The target is a 2OG-Fe(II) oxygenase from Sphingomonas aerolata, or possibly one domain of it. The binder is a 64-residue minibinder.

Target sequence: MCATLIALIDADRVPSPVVADDPRPAYRTSETCYLYAGPDAVTAVETRLDALTGLEPRYGEALQGQRYAVGQEFKPHHDFFDTGQLYWQDQVAVGGQRTWSAMTFLNEPEAGGRTNFPTADVIIAPKAGNLVIWNNMDDYGAPNPGSVHQGMPVEQGVKYVLTKWYRERPWGQ

Starting binder: MRRVRVTDLSSSDSDSEESERITEILRELFPLGLEEAAASGSDSVEVYIIDSRGVRRYTLTLVD

Predicted structure:
């Protein structure tokens, strides 16, 4: 299953988008692939993530695959949207706030590539089948500071991960 | 016939009903990549649940 998903990512991956005029173009240096439904491997992943989170499929964004080569990283961030930013209106239009995030690792790089949650005080090794889910919003709708995380630099080899985000309203609505 | 052993490494004060629910879900759903992890010399995979109440950690192992 993991090898199949890695092959899907490698077939259609593109550099992560670069924001024009952003002084921090190296903040996220991975490559991205959107994994739409159709392949059995994609369905198998989404079924597992939906069951573990308890969320209905219609609330999920498309499954996303990422590849990190040596030196690539994703610096500390949160997945939830800041509702005071200009981009928020676009997000309201397609499902609103991100409520839950899920990440699973498809392989282990030879060195580096851990996922660090500095506030929750957890470091997760990039090992095939390792899985983390986290809430971005607590039961009262407030941001969870424990959701801040980073993809630490890959030091040797390559890292492949899958990410799924769930919205407060059905995705695309 | 391969089975999955789920070990809850969370604090002993966790909600036992929620922990039993999570454990049953994990046991019934074959974890992504567990057979591949075992074949590469790893004997387990880890599942973390991070929420505003804390961190829950589970280890999944294939058993005969």
């Amino acid at each position: 299953m993991c090898a199949t998903l890695i092959a899907l990512i490698d077939a259609d991956r593109v550099p992560s988008p670069v924001v024009a005029d952003d002084p921090r173009p190296a903040y996220r240096t991975s490559e991205t692939c959107y994994l739409y439904a159709g392949p059995d491997a994609v369905t198998a992943v989404e079924t597992r993530l939906d069951a573990l989170t308890g969320l209905e499929p219609r609330y999920g964004e498309a499954l996303q695959g990422q590849r990190y080569a040596v030196g690539q990283e994703f610096k500390p961030h949160h997945d939830f949207f800041d509702t005071g930013q200009l981009y928020w209106q676009d997000q309201v239009a397609v499902g609103g706030q991100r409520t839950w995030s899920a990440m699973t690792f498809l392989n282990e790089p030879e060195a580096g590539g851990r996922t660090n949650f500095p506030t929750a005080d957890v470091i997760i090794a990039p090992k095939a089948g390792n899985l983390v889910i986290w809430n971005n919003m607590d039961d009262y709708g407030a941001p969870n500071p424990g959701s801040v995380h980073q993809g630490m630099p890959v030091e040797q080899g390559v890292k492949y991960v899958l990410t799924k985000w769930y919205r407060e309203r059905p995705w695309g609505q | 016939m391969r089975r999955v052993r789920v070990t809850d490494l969370s604090s002993s004060d966790s909600d036992s009903e929620e922990s039993e629910r999570i454990t049953e879900i994990l046991r019934e759903l074959f974890p992504l990549g567990l057979e591949e992890a075992a074949a590469s010399g790893s004997d387990s995979v880890e599942v973390y649940i991070i929420d505003s109440r804390g961190v829950r950690r589970y280890t999944l192992t294939l058993v005969d």

The site centers on an exposed strand edge, target L131 to N135, which pairs backbone to backbone with the binder's second strand. Beside it, binder Y48 and I50 cover a hydrophobic patch that includes target F117, V122, I124 and V132. The binder's first helix and the following loop lie against a target helix bearing R48, A51 and L52.

All structures and binding outcomes here are computational estimates, and none has been measured. Mutations always refer to the binder, and each design is built on and compared with the current lead, initially the starting binder.

What happens with E46T, Y48M and S52N?

Prediction: The combination is predicted to be neutral, so the lead stays. T46 and M48 preserve the strand pairing, which uses backbone atoms. M48 still touches target I124 and V132 but no longer V122, while N52 adds hydrogen bonds to target N135 and N144. The gains and losses may cancel.

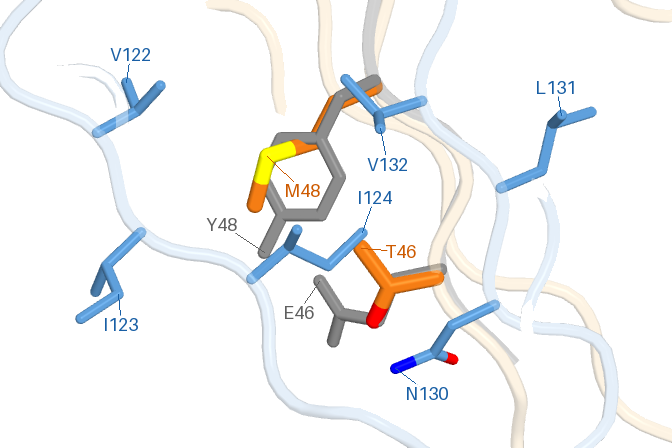
Y48M and E46T near target V122, I124, N130 and V132, with old side chains gray, new ones orange and target residues blue. Dashes in these pictures mark polar contacts in a single prediction; the text follows the consensus of the predictions, so the two can differ.

How does a design with F30Y, A37K and D51N fare?

Prediction: It ranks about level and is not kept. Y30 loses the backbone hydrogen bond to target R48, and N51 only grazes target N135. In possible compensation, K37 reaches target A128 and binder R53 forms a salt bridge with target D139.

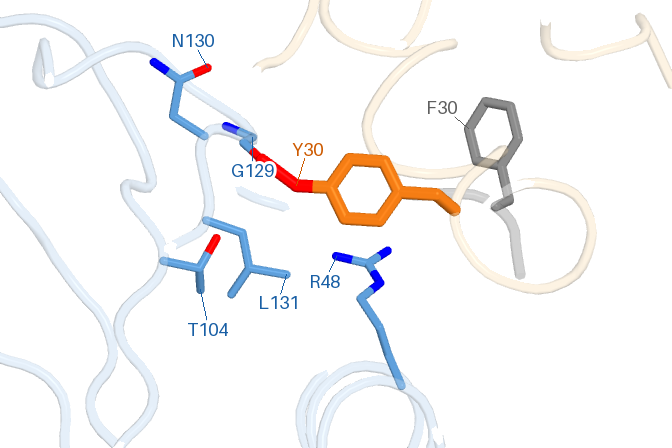
F30Y beside target R48, T104 and L131.

What about S44K, V45T, Y48D and S52L?

Prediction: The modelled interaction gets weaker. Position 44 loses its backbone hydrogen bond to target K127, while T45 stays against target G129 and L52 meets target D138 and N144. D48 keeps the strand pairing but sets a carboxylate against hydrophobic target I124 and V132. Shielding that charge from water is a plausible cost.

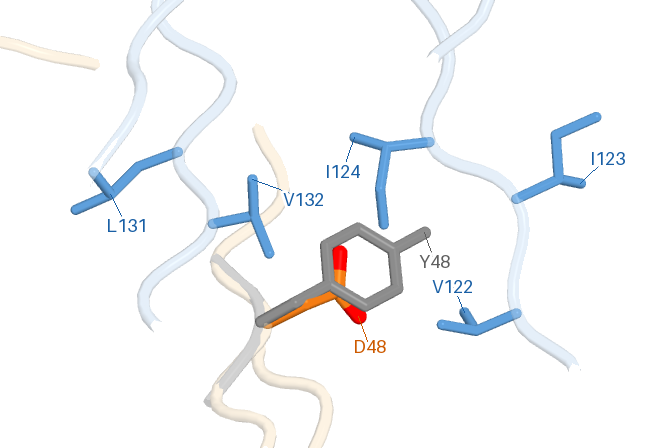
Y48D with target V122, I124 and V132.

What follows from L26K, L32V and E46F?

Prediction: These mutations are computed to be unfavorable. K26 gives up leucine's hydrophobic contact with target L52, and the shorter V32 reaches target M1 but not target V45. F46 keeps the backbone bonds and leans on target N130, apparently too little to make up for the thinner packing.

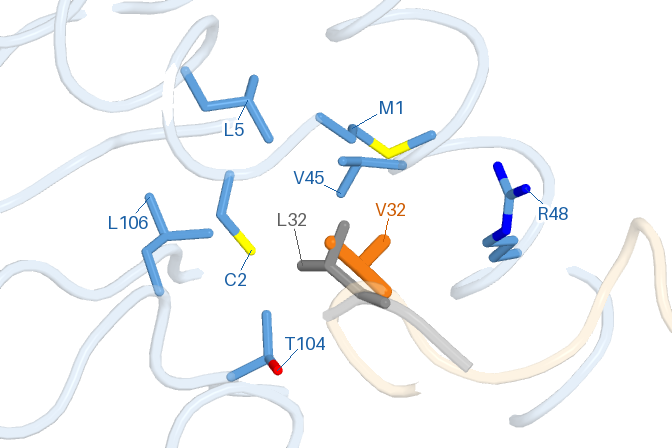
L32V near target M1, C2 and V45.

Where do L32M, G33Q, I50L and D51L leave the binder?

Prediction: Modelled binding is essentially unchanged, and the lead stands. L50 covers target F117, V132 and W134 as isoleucine does, suggesting that a similar hydrophobic side chain can serve. Q33 gains hydrogen bonds to target R48, T104 and G129, and L51 trades target N135 for W100. However, M32 loses target V45, and the binder's hydrogen bonds to target K127 disappear.

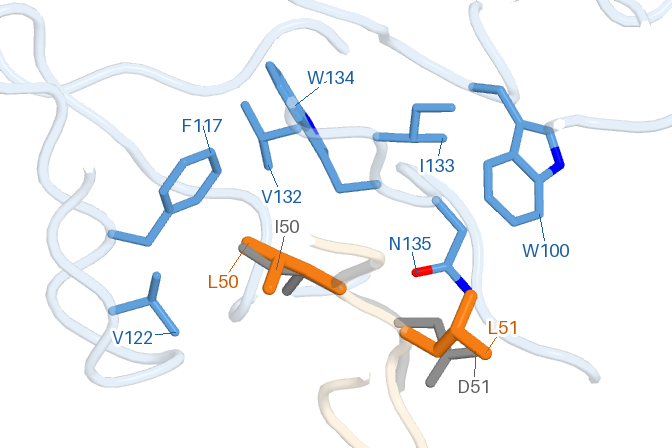
I50L and D51L among target W100, F117, V132 and W134.

What is the effect of F30L, E36Q, E46L and S52Y?

Prediction: The design ranks lower. L30 and L46 retain their backbone bonds, and Y52 adds hydrogen bonds to target N135 and D139. Q36 loses glutamate's bonds to the backbone of target M1 and C2, and binder I22 and I49 lose hydrophobic contacts. The cause is hard to single out.

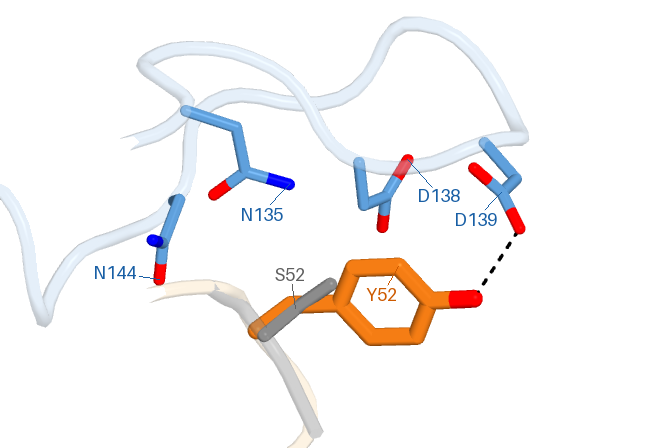
S52Y beside target N135, D138 and D139.

How do I22S, L32T, G33Y and I50T play out?

Prediction: They are predicted to weaken binding sharply. S22 only brushes target L52, T32 leaves target M1 and V45, and T50 loses target F117 and V132. Stripping out so much hydrophobic surface probably outweighs the new hydrogen bonds from Y33 to target T104 and from T50 to target N135.

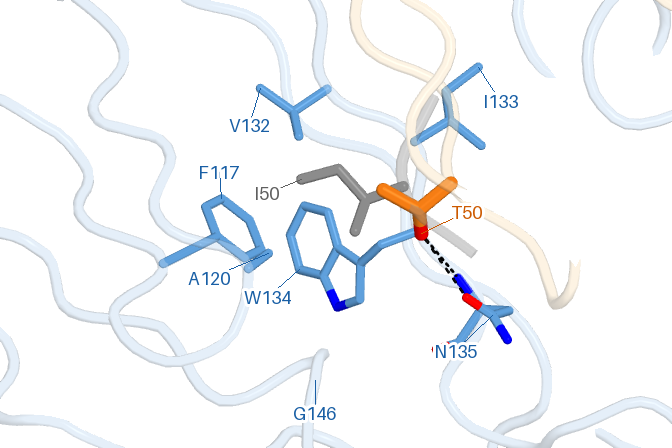
I50T facing target F117, V132, W134 and N135.

What comes of L32I, V45D and Y58F?

Prediction: The computed effect is neutral, so nothing carries forward. I32 keeps target M1 but loses target V45, and D45 touches target G129 as valine does. Position 58 makes no lasting target contact with either ring. A salt bridge from binder R53 to target D139 may offset the lost packing.

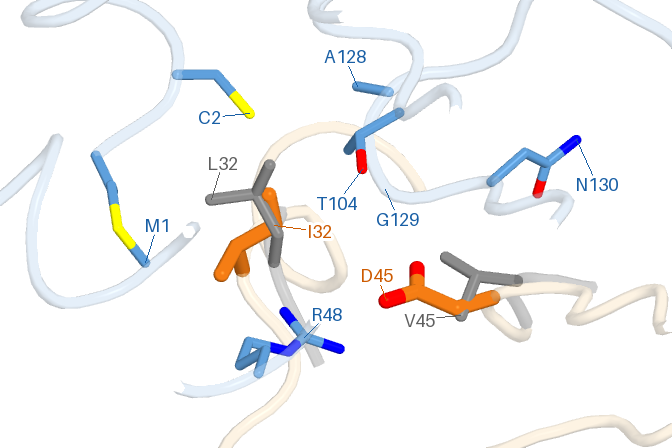
L32I and V45D near target M1, A128 and G129.

What results from F30R, A37R, E46S and D51T?

Prediction: The modelled interaction gets stronger, and this design becomes the current lead. Where alanine hardly reaches the target, R37 lies along target K127 and A128 and hydrogen-bonds to N130 and the A128 backbone, despite the nearby positive charge of K127. T51 adds target W100 to its N135 contact, while R30 and S46 keep the existing backbone bonds. Arginine's reach may help, but no mutation is tested alone.

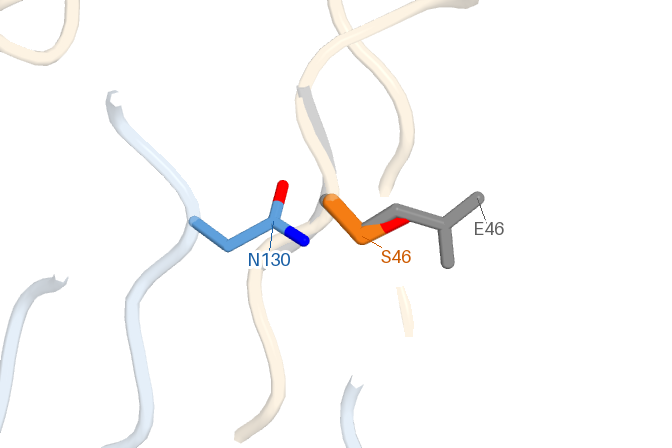
E46S next to target N130.

How does the binder respond to R21W, R37H and S52E?

Prediction: The set is predicted to be deleterious. W21 loses arginine's hydrogen bond to the backbone of target A51. The shorter H37 still bonds to target A128 but no longer to N130. E52 hydrogen-bonds to target N135 yet sits against acidic target D138, where like charges may repel.

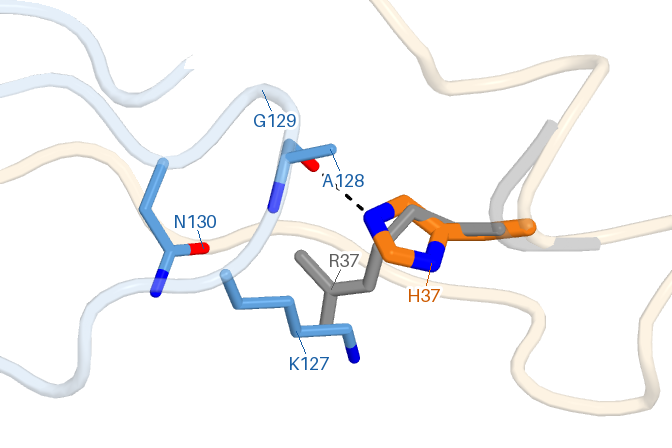
R37H beside target K127, A128 and N130.

What do R30K, R37L and I50K do?

Prediction: This design ranks below the lead. K30 keeps the backbone bond to target R48, but L37 cannot make arginine's side-chain hydrogen bonds. K50 retains target F117 and reaches A120 and the G146 backbone, at the expense of V122 and V132. A charged tip probably suits this hydrophobic patch poorly.

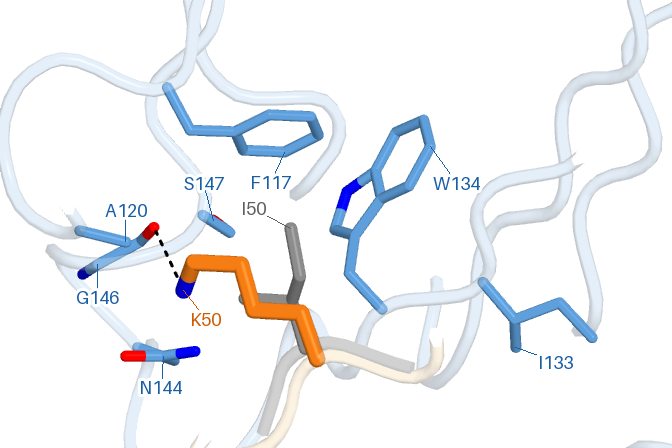
I50K near target F117, A120 and G146.

What is expected of P31V, E36F and V55W?

Prediction: The modelled interaction gets much weaker. V31 loses proline's faint contacts, F36 spreads across target M1, C2, T104, L106 and G129, and W55 stays on target V122. Meanwhile binder I22 and I25 lose target L52 and A51, respectively. The bulky F36 or the missing proline may shift the binder, though the contacts do not clearly explain so large a drop.

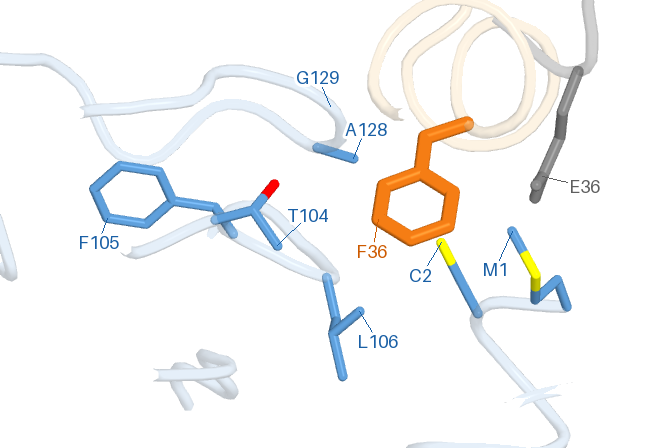
E36F near target M1, C2, T104 and L106, with the old binder laid onto the new pose.

How do R21W, V47W and S52Q compare with the lead?

Prediction: They are computed to be unfavorable. W21 again loses the bond to target A51, while Q52 bonds to target N135 and touches D138. W47 extends beyond target L131 to N130 and L52, but binder I22 and I25 come away from the target helix. The large ring may crowd them out.

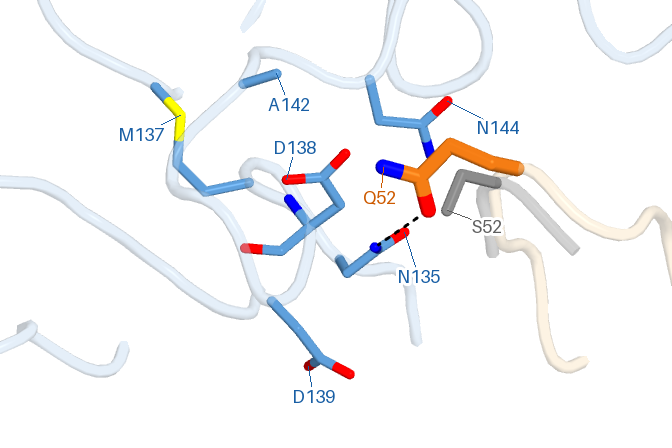
S52Q with target N135, D138 and N144.

What happens with L29E, R30D, L32Y and I50R?

Prediction: A large loss of binding is predicted. Although E29 and D30 might be expected to attract target R48, both only skim it, and the backbone bond from position 30 is gone. Y32 leaves target M1 and R48 for T104 and G129, retaining target V45. R50 abandons target F117, V122 and V132 for A120 and W134. Replacing hydrophobic contacts with charges likely hurts both regions.

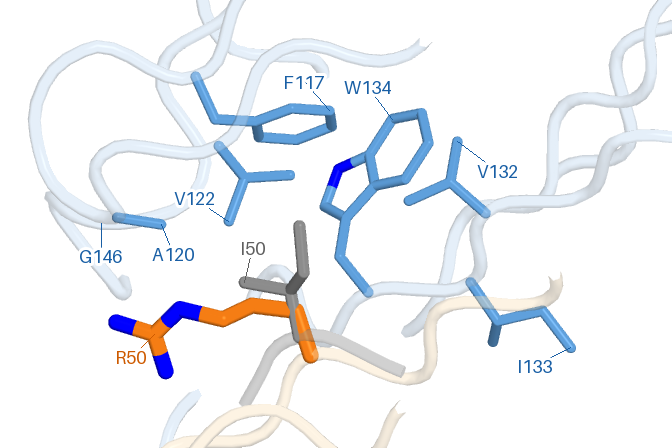
I50R near target F117, A120, V132 and W134.

What is the outcome of I25K, L29Y and V45F?

Prediction: The trio is predicted to strengthen binding and becomes the current lead. Leucine at 29 touches only target R48, whereas Y29 spans target R48, L52 and L131, linking the helix and strand parts of the site. F45 covers target A128 as well as G129. K25 keeps target L52 but loses A51. The broader aromatic packing is a plausible source of the gain.

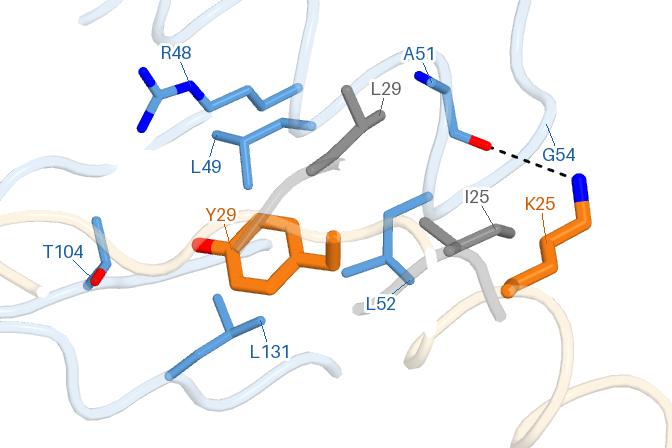
L29Y and I25K against target R48, A51, L52 and L131.

Where does a design with L32A, F45M and I50T rank?

Prediction: It ranks lower. A32 gains a backbone bond to target G129 but loses target M1 and V45, and M45 loses target A128. T50 gives up target F117, V132 and the backbone pairing with N135. Each mutation reduces packing, so all may contribute.

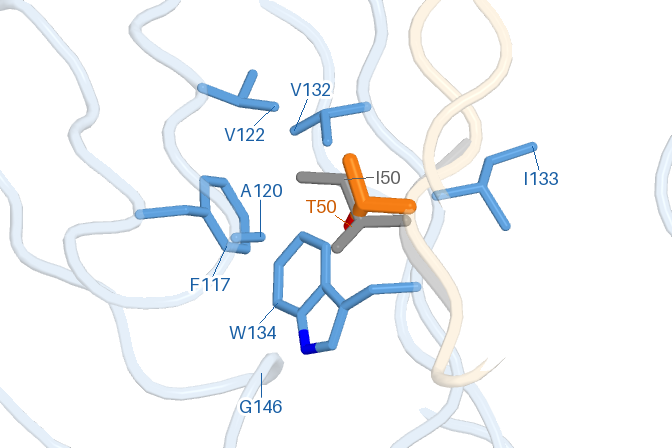
I50T among target F117, V122, V132 and I133.

What do E36M, F45D and S46N bring?

Prediction: The modelled interaction weakens. M36 gains contact with target C2 and A128, and N46 adds a hydrogen bond to target N130. D45, however, loses target A128, and binder L32 loses target V45. Aspartate appears in a neutral design when it replaces valine, so the cost here may lie in removing the ring.

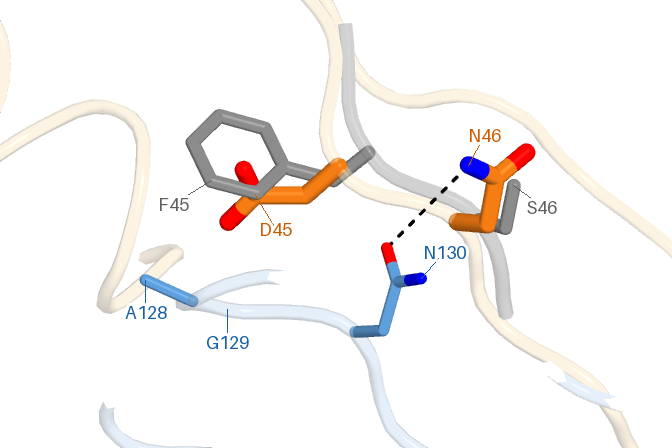
S46N and F45D beside target A128, G129 and N130.

The best design overall is the lead that adds I25K, L29Y and V45F to F30R, A37R, E46S and D51T. It ranks above the starting binder and has a confidently predicted interface.

Final binder: MRRVRVTDLSSSDSDSEESERITEKLREYRPLGLEERAASGSDSFSVYIITSRGVRRYTLTLVD

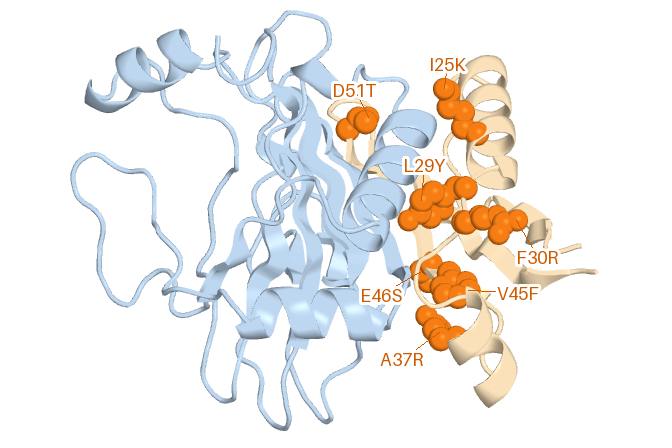
The final complex, with the target pale blue, the binder pale orange and side chains that differ from the start as orange spheres.

What does this target want from a binder? The predictions favor a strand that pairs through binder positions 46, 48 and 50 with target L131, I133 and N135. Tyrosine or methionine at 48 and isoleucine or leucine at 50 suit the adjoining hydrophobic patch. Along the target helix and nearby loop, they favor leucines at 26 and 32, aromatic rings at 29 and 45, and arginine at 37 to reach the backbone of target A128. Small polar residues suffice at 46 and 51.

The predictions argue against charge at 48, charged or small polar residues at 50, acids at 29 and 30, very small side chains at 32, and bulky rings at 21, 36 or 47. Because every design combines mutations, these preferences are inferences, but added hydrogen bonds repeatedly fail to make up for lost hydrophobic packing.